# Tuning a minibinder against an Alba-like domain protein

The target, a DNA/RNA-binding protein Alba-like domain-containing protein from Nematocida ausubeli: MKSTSYWLLQSILEEIAGDKKSLFAFGASIGTKIAEEMALKALPEETVSLVCYTSQVLDEYFECTLQTAQENGEVHIRINEELPADRLADKAEIIAGIITAVVGRVQNKRVRAKTYGAQAKIVVTE

The starting minibinder, 69 residues long: RRYRLPENADEYDPSDPEDREDRDVNLRRSRLFFGSAGELRAFLARLPPEKRARFALLARWFQEAEDAA

Structure prediction before any mutation:
Amino acid sequence: MKSTSYWLLQSILEEIAGDKKSLFAFGASIGTKIAEEMALKALPEETVSLVCYTSQVLDEYFECTLQTAQENGEVHIRINEELPADRLADKAEIIAGIITAVVGRVQNKRVRAKTYGAQAKIVVTE
Amino acid sequence: RRYRLPENADEYDPSDPEDREDRDVNLRRSRLFFGSAGELRAFLARLPPEKRARFALLARWFQEAEDAA
Repeated sequence: MKSTSYWLLQSILEEIAGDKKSLFAFGASIGTKIAEEMALKALPEETVSLVCYTSQVLDEYFECTLQTAQENGEVHIRINEELPADRLADKAEIIAGIITAVVGRVQNKRVRAKTYGAQAKIVVTE
Repeated sequence: RRYRLPENADEYDPSDPEDREDRDVNLRRSRLFFGSAGELRAFLARLPPEKRARFALLARWFQEAEDAA
């Protein structure tokens, strides 16, 4: 059984399918709101730790099964859901927008969240 | 824990604290997407009827919360 936010996100993906700019912007918009909720608690001070923590929050909010790995100061995030490849690529773009907004809102700094849609993957660098 | 969204009003028991928490979290999470019950209704109207039905209880909760404010 999936939550409301999972189904709402799926419906939004159908509306803006394939439009990377709109997908990223939508992610940034909701990411700002998520960051405001996250800031009600103590948050990791290290950017890499904040990105990893954000991935856990996204799994909680959207039930998107995310696997994270830290490599050479980067965070690699892979989406392990059973969805069509184009849907996974679109979701990766939204997640990139969310992470960028969370780091920007919480730490007032920019990170680069590059998407690899064919691999359902995001790589986040400082 | 995954917070449930019941498909039927009969599945929601307001006297059950766990059901009340599920309602509150689902309502709070929907506010990531919509600023008002009107915005939610407008979005739902664009969906096919079978998909719209999934959100019937959420739409009621959103309107109730807005009316109580």

The site is mostly helical. The target's Leu8, Leu9, Ile12, Phe26, Ile34, Tyr61 and Phe62 form a hydrophobic patch, bordered by Thr4, Trp7, Ser11 and several glutamates. The binder meets it with three helices and their neighbouring loops.

Every structure and binding effect described here is a computational prediction, not a measurement. Each round modifies the incumbent, the best design so far, and its substitutions carry forward only if the variant takes over that role.

## The hydrophobic patch and its border

Round 1 evaluates p.Arg2Tyr with p.Phe55Tyr, and this binder is predicted to bind more strongly than the starting design, becoming the incumbent. In the N-terminal loop, position 2 trades a salt bridge with the target's Glu63 for packing against Glu60 and Glu63. In helix 3, Tyr55 keeps its ring against the target's Trp7 and Leu8, while adding hydrogen bonds to their backbone and to Ser11. The hydroxyl looks useful, but either substitution could be responsible.

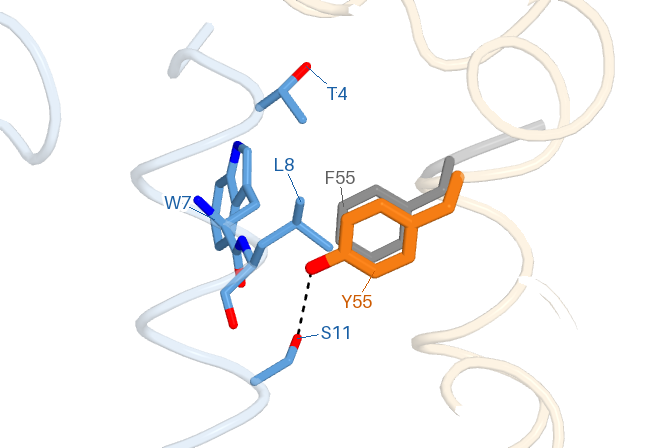
p.Phe55Tyr beside the target's Thr4, Trp7, Leu8 and Ser11, with the old side chain gray, the new one orange and target residues blue. The close-ups each come from a single predicted structure, whose polar contacts are dashed; the discussion ignores those that don't recur across predictions.

Introducing p.Leu32Phe in round 2 increases predicted affinity, giving a new incumbent. This helix 1 position still lies against the target's Lys33, Ile34, Tyr61 and Phe62. It now reaches Glu37, giving up Ile30 and a backbone hydrogen bond to Lys33. A broad ring probably fills this partly aromatic surface better than leucine does. Meanwhile, the binder's Tyr2 moves to the target's first three residues.

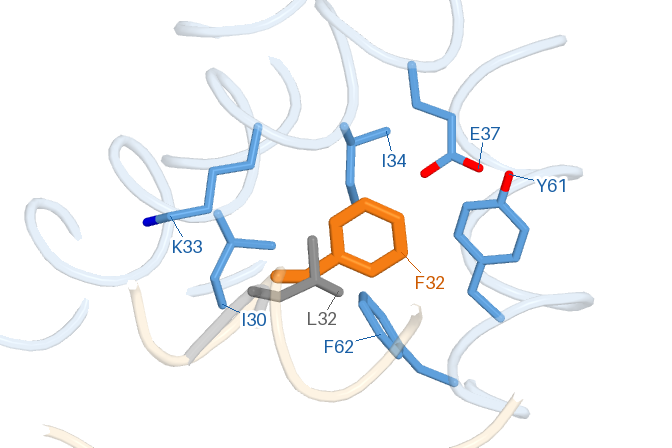
p.Leu32Phe among the target's Ile30, Lys33, Ile34, Glu37, Tyr61 and Phe62.

The round 3 binder, bearing p.Phe43Asp, is expected to stick less well than the incumbent. Phe43, in helix 2, covers the target's Ser11, Ile12 and Glu15; aspartate meets only Ile16, and the binder shifts. A small acid is probably a poor partner for an isoleucine with a glutamate next door.

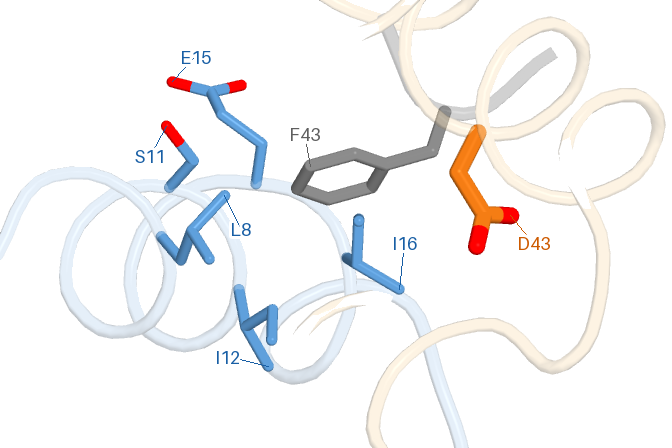
p.Phe43Asp near the target's Ser11, Ile12, Glu15 and Ile16.

Round 4 evaluates p.Lys51Arg, which is predicted to bind more weakly than the incumbent. Both side chains form a salt bridge from helix 3 to the target's Glu14, so the contacts do not explain the difference.

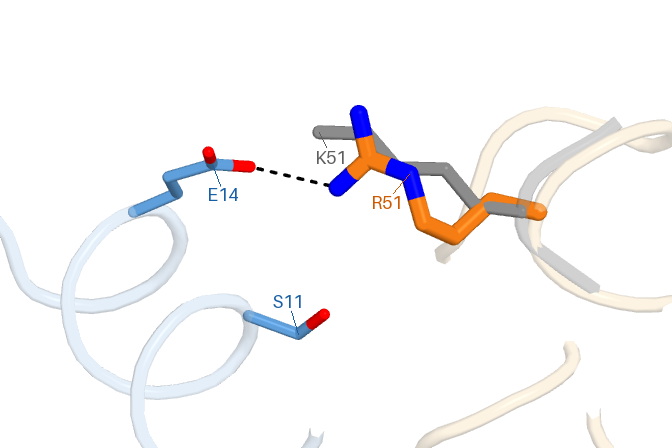
p.Lys51Arg beside the target's Ser11 and Glu14.

Introducing p.Phe34Lys and p.Arg46Lys in round 5 sharply decreases predicted affinity, and no reliable complex emerges. In the incumbent, the loop residue Phe34 rests against the target's Leu8, and Arg46 in helix 2 pairs with Glu15. Putting a charge against leucine seems the harsher change, but the two are not separated.

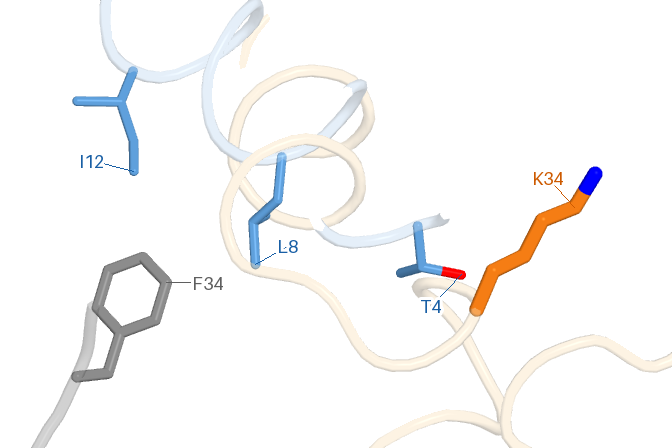
p.Phe34Lys, laid onto the earlier design's pose, near the target's Thr4, Leu8 and Ile12.

The round 6 binder, bearing p.Phe32Leu and p.Lys51Gly, sticks less well than the incumbent in the prediction. Leu32 recovers its earlier contacts but loses the target's Glu37, and glycine cannot bridge to Glu14. The result agrees with round 2, while leaving glycine's own cost unknown.

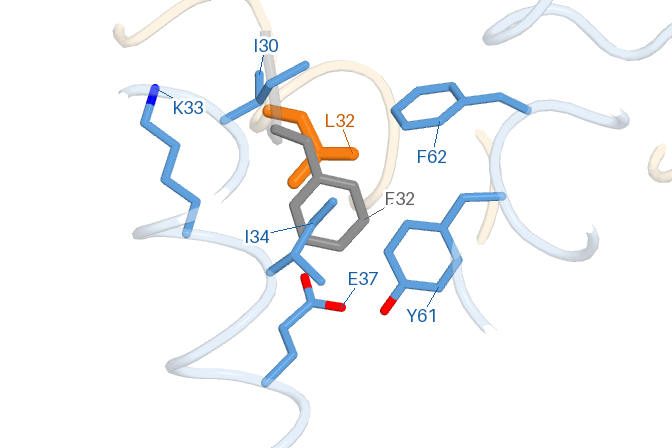
p.Phe32Leu among the target's Ile30, Lys33, Ile34, Glu37, Tyr61 and Phe62.

## The N-terminal loop and the helical face

Round 7 evaluates p.Tyr2Val with p.Ser30Val, and this binder is predicted to bind more strongly, so both join the incumbent. Val2 touches only the target's Met1, where tyrosine also reached Lys2 and Ser3. In helix 1, Val30 grazes the target's Leu8 just as serine did. A nonpolar group may suit that neighbour, but the contacts offer no clear explanation, and neither substitution can claim the gain alone.

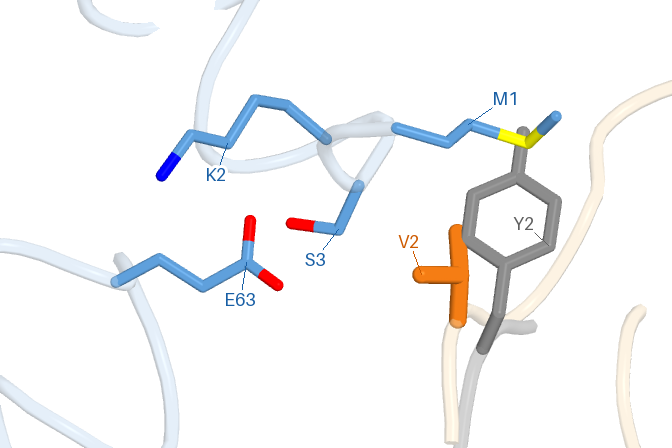
p.Tyr2Val near the target's Met1, Lys2, Ser3 and Glu63.

Introducing p.Phe43Leu and p.Leu47Tyr in round 8 greatly reduces predicted affinity. The binder docks differently: position 43 leaves the target's Ser11, Ile12 and Glu15 for Tyr6, Leu9 and Leu13, while loop position 47 leaves Glu15 for Gln10 and Leu13. Together with round 3, this suggests that Phe43 helps seat the binder, though Tyr47 may share the blame.

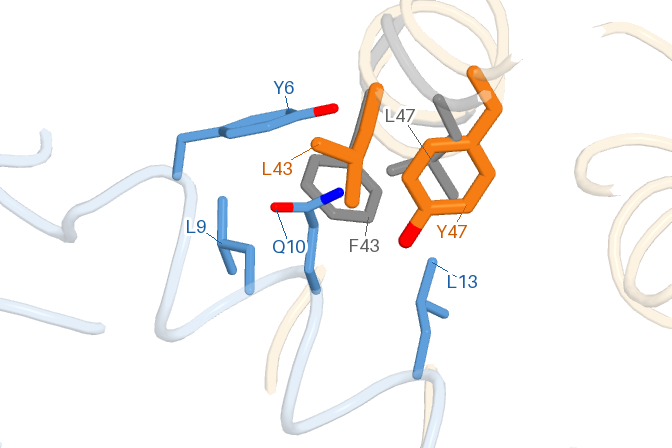
p.Phe43Leu and p.Leu47Tyr, with the old binder laid onto the new pose, near the target's Tyr6, Leu9, Gln10 and Leu13.

The round 9 binder, bearing p.Arg29Phe and p.Tyr55Trp, is expected to stick less well than the incumbent. Phe29, in helix 1, keeps the target's Tyr61 and adds Ser5. Trp55 lies against the target's Trp7 and Leu8, but loses Thr4 and the hydrogen bond to Trp7's backbone. That missing bond is one plausible cost of the pair.

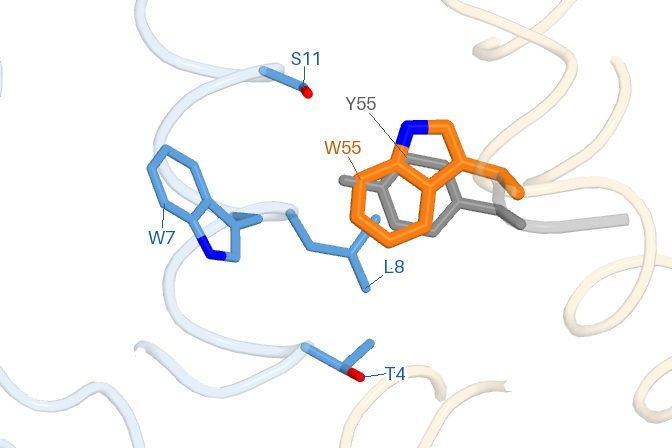
p.Tyr55Trp beside the target's Thr4, Trp7, Leu8 and Ser11.

Round 10 evaluates p.Leu5Glu with p.Phe32Gln, and the predicted binding is far weaker than the incumbent's. Loop position 5 lets go of the target's Thr4, position 32 leaves the surface around Ile34, Tyr61 and Phe62, and the binder shifts. Neither polar replacement finds a lasting partner.

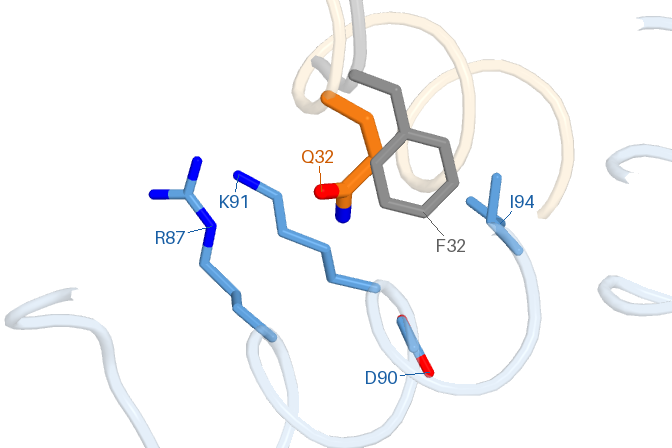
p.Phe32Gln, with the old binder laid onto the new pose, near the target's Arg87, Asp90, Lys91 and Ile94.

Introducing p.Phe32Gln alone in round 11 also sharply decreases predicted affinity, leaving no dependable docking arrangement. This substitution is therefore damaging even without Glu5. A flexible, polar amide presumably cannot replace a ring against the target's Ile34, Tyr61 and Phe62.

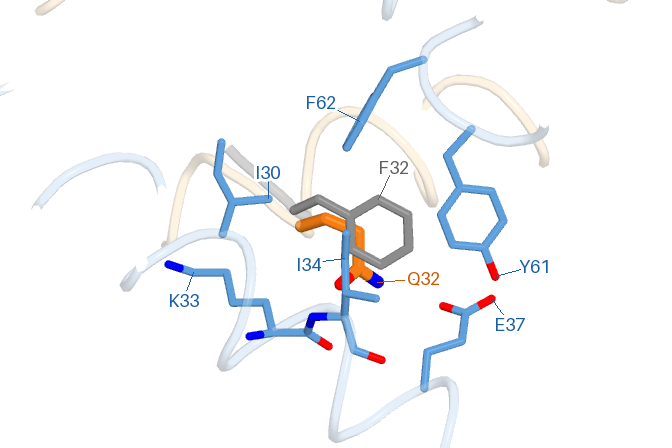
p.Phe32Gln, laid onto the earlier design's pose, among the target's Lys33, Ile34, Tyr61 and Phe62.

The round 12 binder, bearing p.Tyr3Ile, is predicted to stick far less well than the incumbent. Tyr3 only brushes the target's Thr4, and isoleucine makes no persistent contact. So small a change in contacts does not explain the loss; perhaps tyrosine helps shape the binder's own loop.

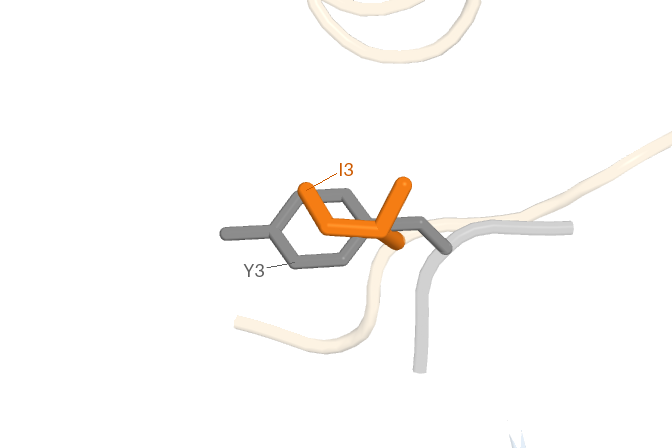
p.Tyr3Ile, with no target residue close enough to be drawn.

## The target's glutamates

Round 13 evaluates p.Lys51Ile, which is predicted to bind far more weakly than the incumbent. The salt bridge to the target's Glu14 disappears, and the binder adopts another orientation, with Ile51 just grazing Gln10. Charge is unlikely to be the whole story: glycine also lacked the bridge and cost less, while arginine kept it and still fell short. A branched, hydrophobic side chain may be especially awkward here.

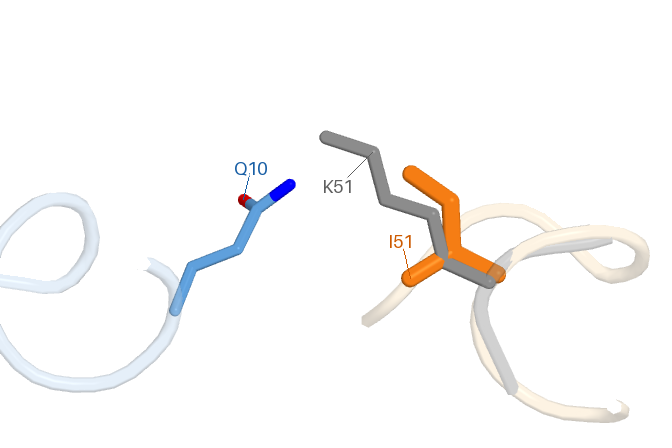
p.Lys51Ile, with the old binder laid onto the new pose, near the target's Gln10.

Introducing p.Arg46His in round 14 leaves predicted affinity about unchanged, and the incumbent stays. Histidine rests against the target's Glu15 in place of arginine's salt bridge, while the binder's Leu47 loses touch with that glutamate. This bridge appears dispensable, which makes Lys34 the likelier problem in round 5 without proving it.

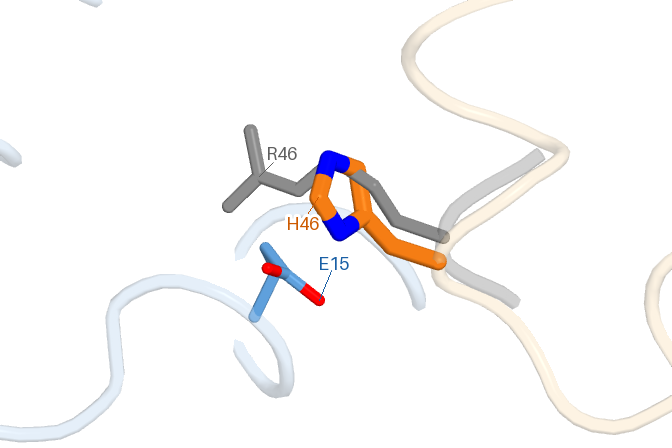
p.Arg46His beside the target's Glu15.

The round 15 binder, bearing p.Arg28Asp and p.Phe32Leu, sticks far less well in the prediction, with no trustworthy placement on the target. Arg28, in helix 1, forms a salt bridge with the target's Glu37, which aspartate would be expected to repel. Earlier designs docked with Leu32, so the reversed charge, or its combination with the smaller side chain, is the likely cause.

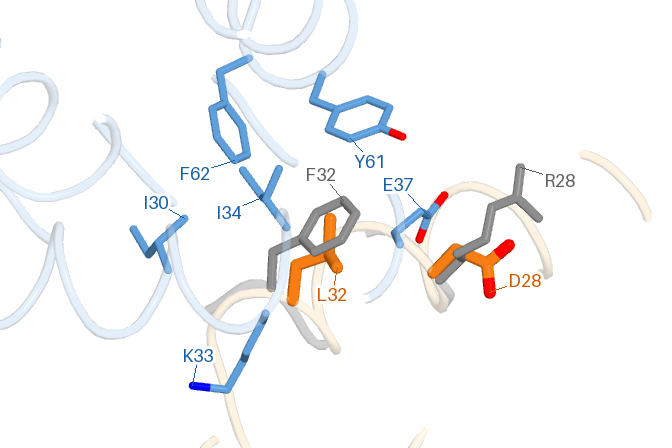
p.Phe32Leu and p.Arg28Asp, laid onto the earlier design's pose, near the target's Lys33, Ile34, Glu37, Tyr61 and Phe62.

Round 16 evaluates p.Arg28His with p.Leu47Phe, and this binder is predicted to bind about as strongly as the incumbent, so neither is kept. His28 hydrogen-bonds to the target's Glu37, and position 47 moves from Glu15 to Ser11. A hydrogen bond may be enough at position 28, although the two effects could also cancel.

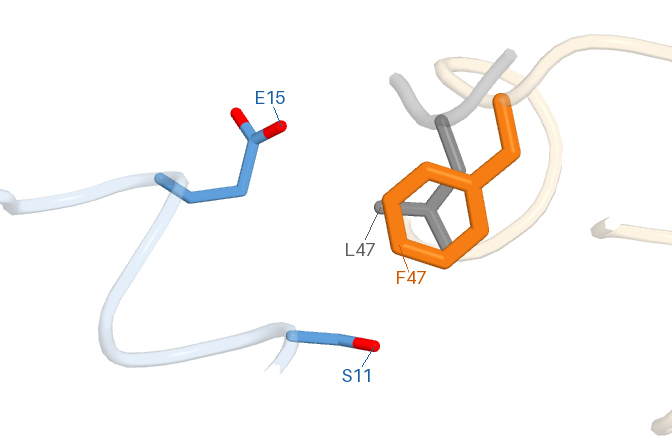
p.Leu47Phe near the target's Ser11 and Glu15.

## Around the target's Thr4, Trp7 and Leu8

Introducing p.Tyr55Ser in round 17 greatly decreases predicted affinity. Serine touches the target's Trp7, but loses Thr4, Leu8 and the hydrogen bond to Trp7's backbone. A hydroxyl evidently is not enough; tyrosine's ring probably both covers the leucine and holds the hydroxyl within reach of its partner.

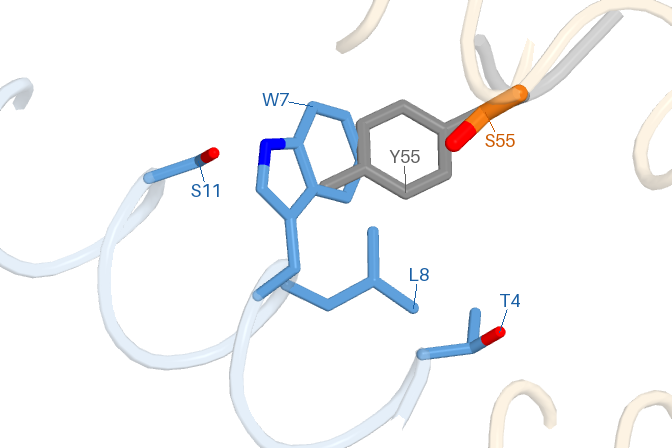
p.Tyr55Ser beside the target's Thr4, Trp7, Leu8 and Ser11.

The round 18 binder, bearing p.Asn26Ser, is predicted to stick far better and becomes the incumbent. Asn26, in helix 1, hydrogen-bonds to the target's Thr4, whereas serine only skims it. The binder's Tyr3 now makes a backbone-to-backbone hydrogen bond with Thr4, and Val2 gains the target's Lys2 and Ser3, although Tyr55 loses its Thr4 contact. The shorter side chain may make room for the two N-terminal segments to settle together.

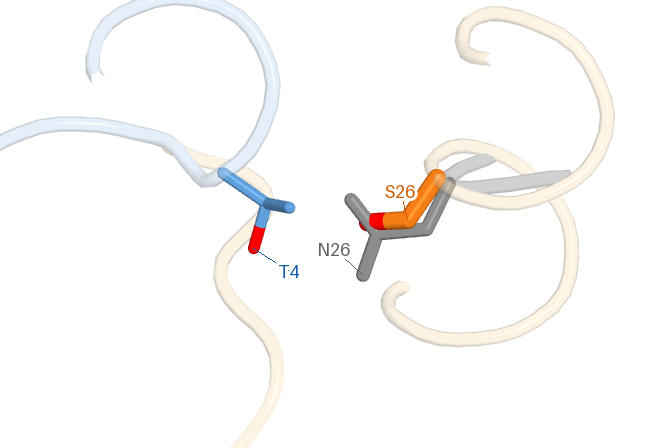
p.Asn26Ser beside the target's Thr4.

Round 19 evaluates p.Leu58Tyr, which is predicted to bind far more weakly than the incumbent. Leu58, in helix 3, lightly touches the target's Thr4 and Leu8. Tyrosine sits more firmly against Thr4, but the binder's Tyr55 loses its packing against Trp7 and its hydrogen bond to Leu8's backbone, and Val2 loses Met1. The larger ring seems to crowd out more valuable contacts.

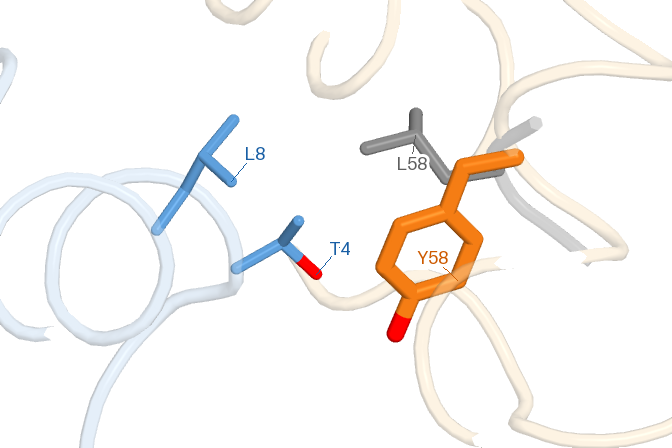
p.Leu58Tyr near the target's Thr4 and Leu8.

## What this target wants from a binder

The best design overall comes from round 18: RVYRLPENADEYDPSDPEDREDRDVSLRRVRFFFGSAGELRAFLARLPPEKRARYALLARWFQEAEDAA

It differs from the start by p.Arg2Val, p.Asn26Ser, p.Ser30Val, p.Leu32Phe and p.Phe55Tyr. It is predicted to bind far better, with a confidently modelled interface.

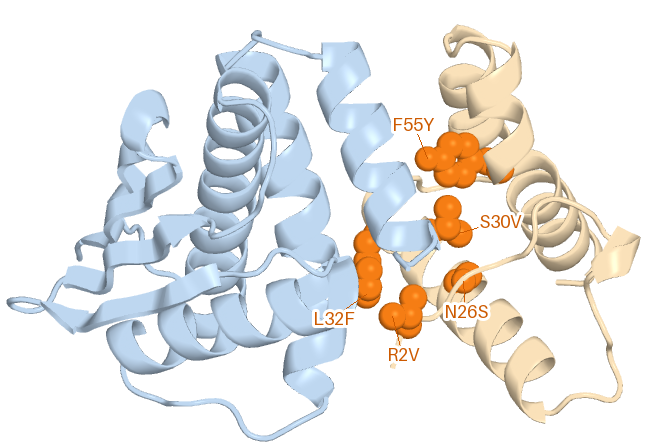
The final complex, with the target pale blue, the binder pale orange and side chains that differ from the start as orange spheres.

The predictions favor an aromatic core on the binder: Phe32 against the target's Ile34, Tyr61 and Phe62, Phe43 over Ile12, and Tyr55 both packing and hydrogen-bonding around Trp7, Leu8 and Ser11. The binder's Phe33 and Phe34 also cover the hydrophobic patch, though the first is never varied and the second never alone.

At the edges, they favor lysine at binder position 51, facing the target's Glu14, while histidine appears tolerable at 28 and 46. Near the target's N-terminus, they favor a small serine at binder position 26, tyrosine at 3 and leucine at 58, in an arrangement that lets the backbones meet. Val2 and Val30 are supported only as a pair.

The changes to avoid, by these predictions, are polar or small replacements for the core rings, extra bulk beside the target's Thr4 and, probably, acids facing its glutamates.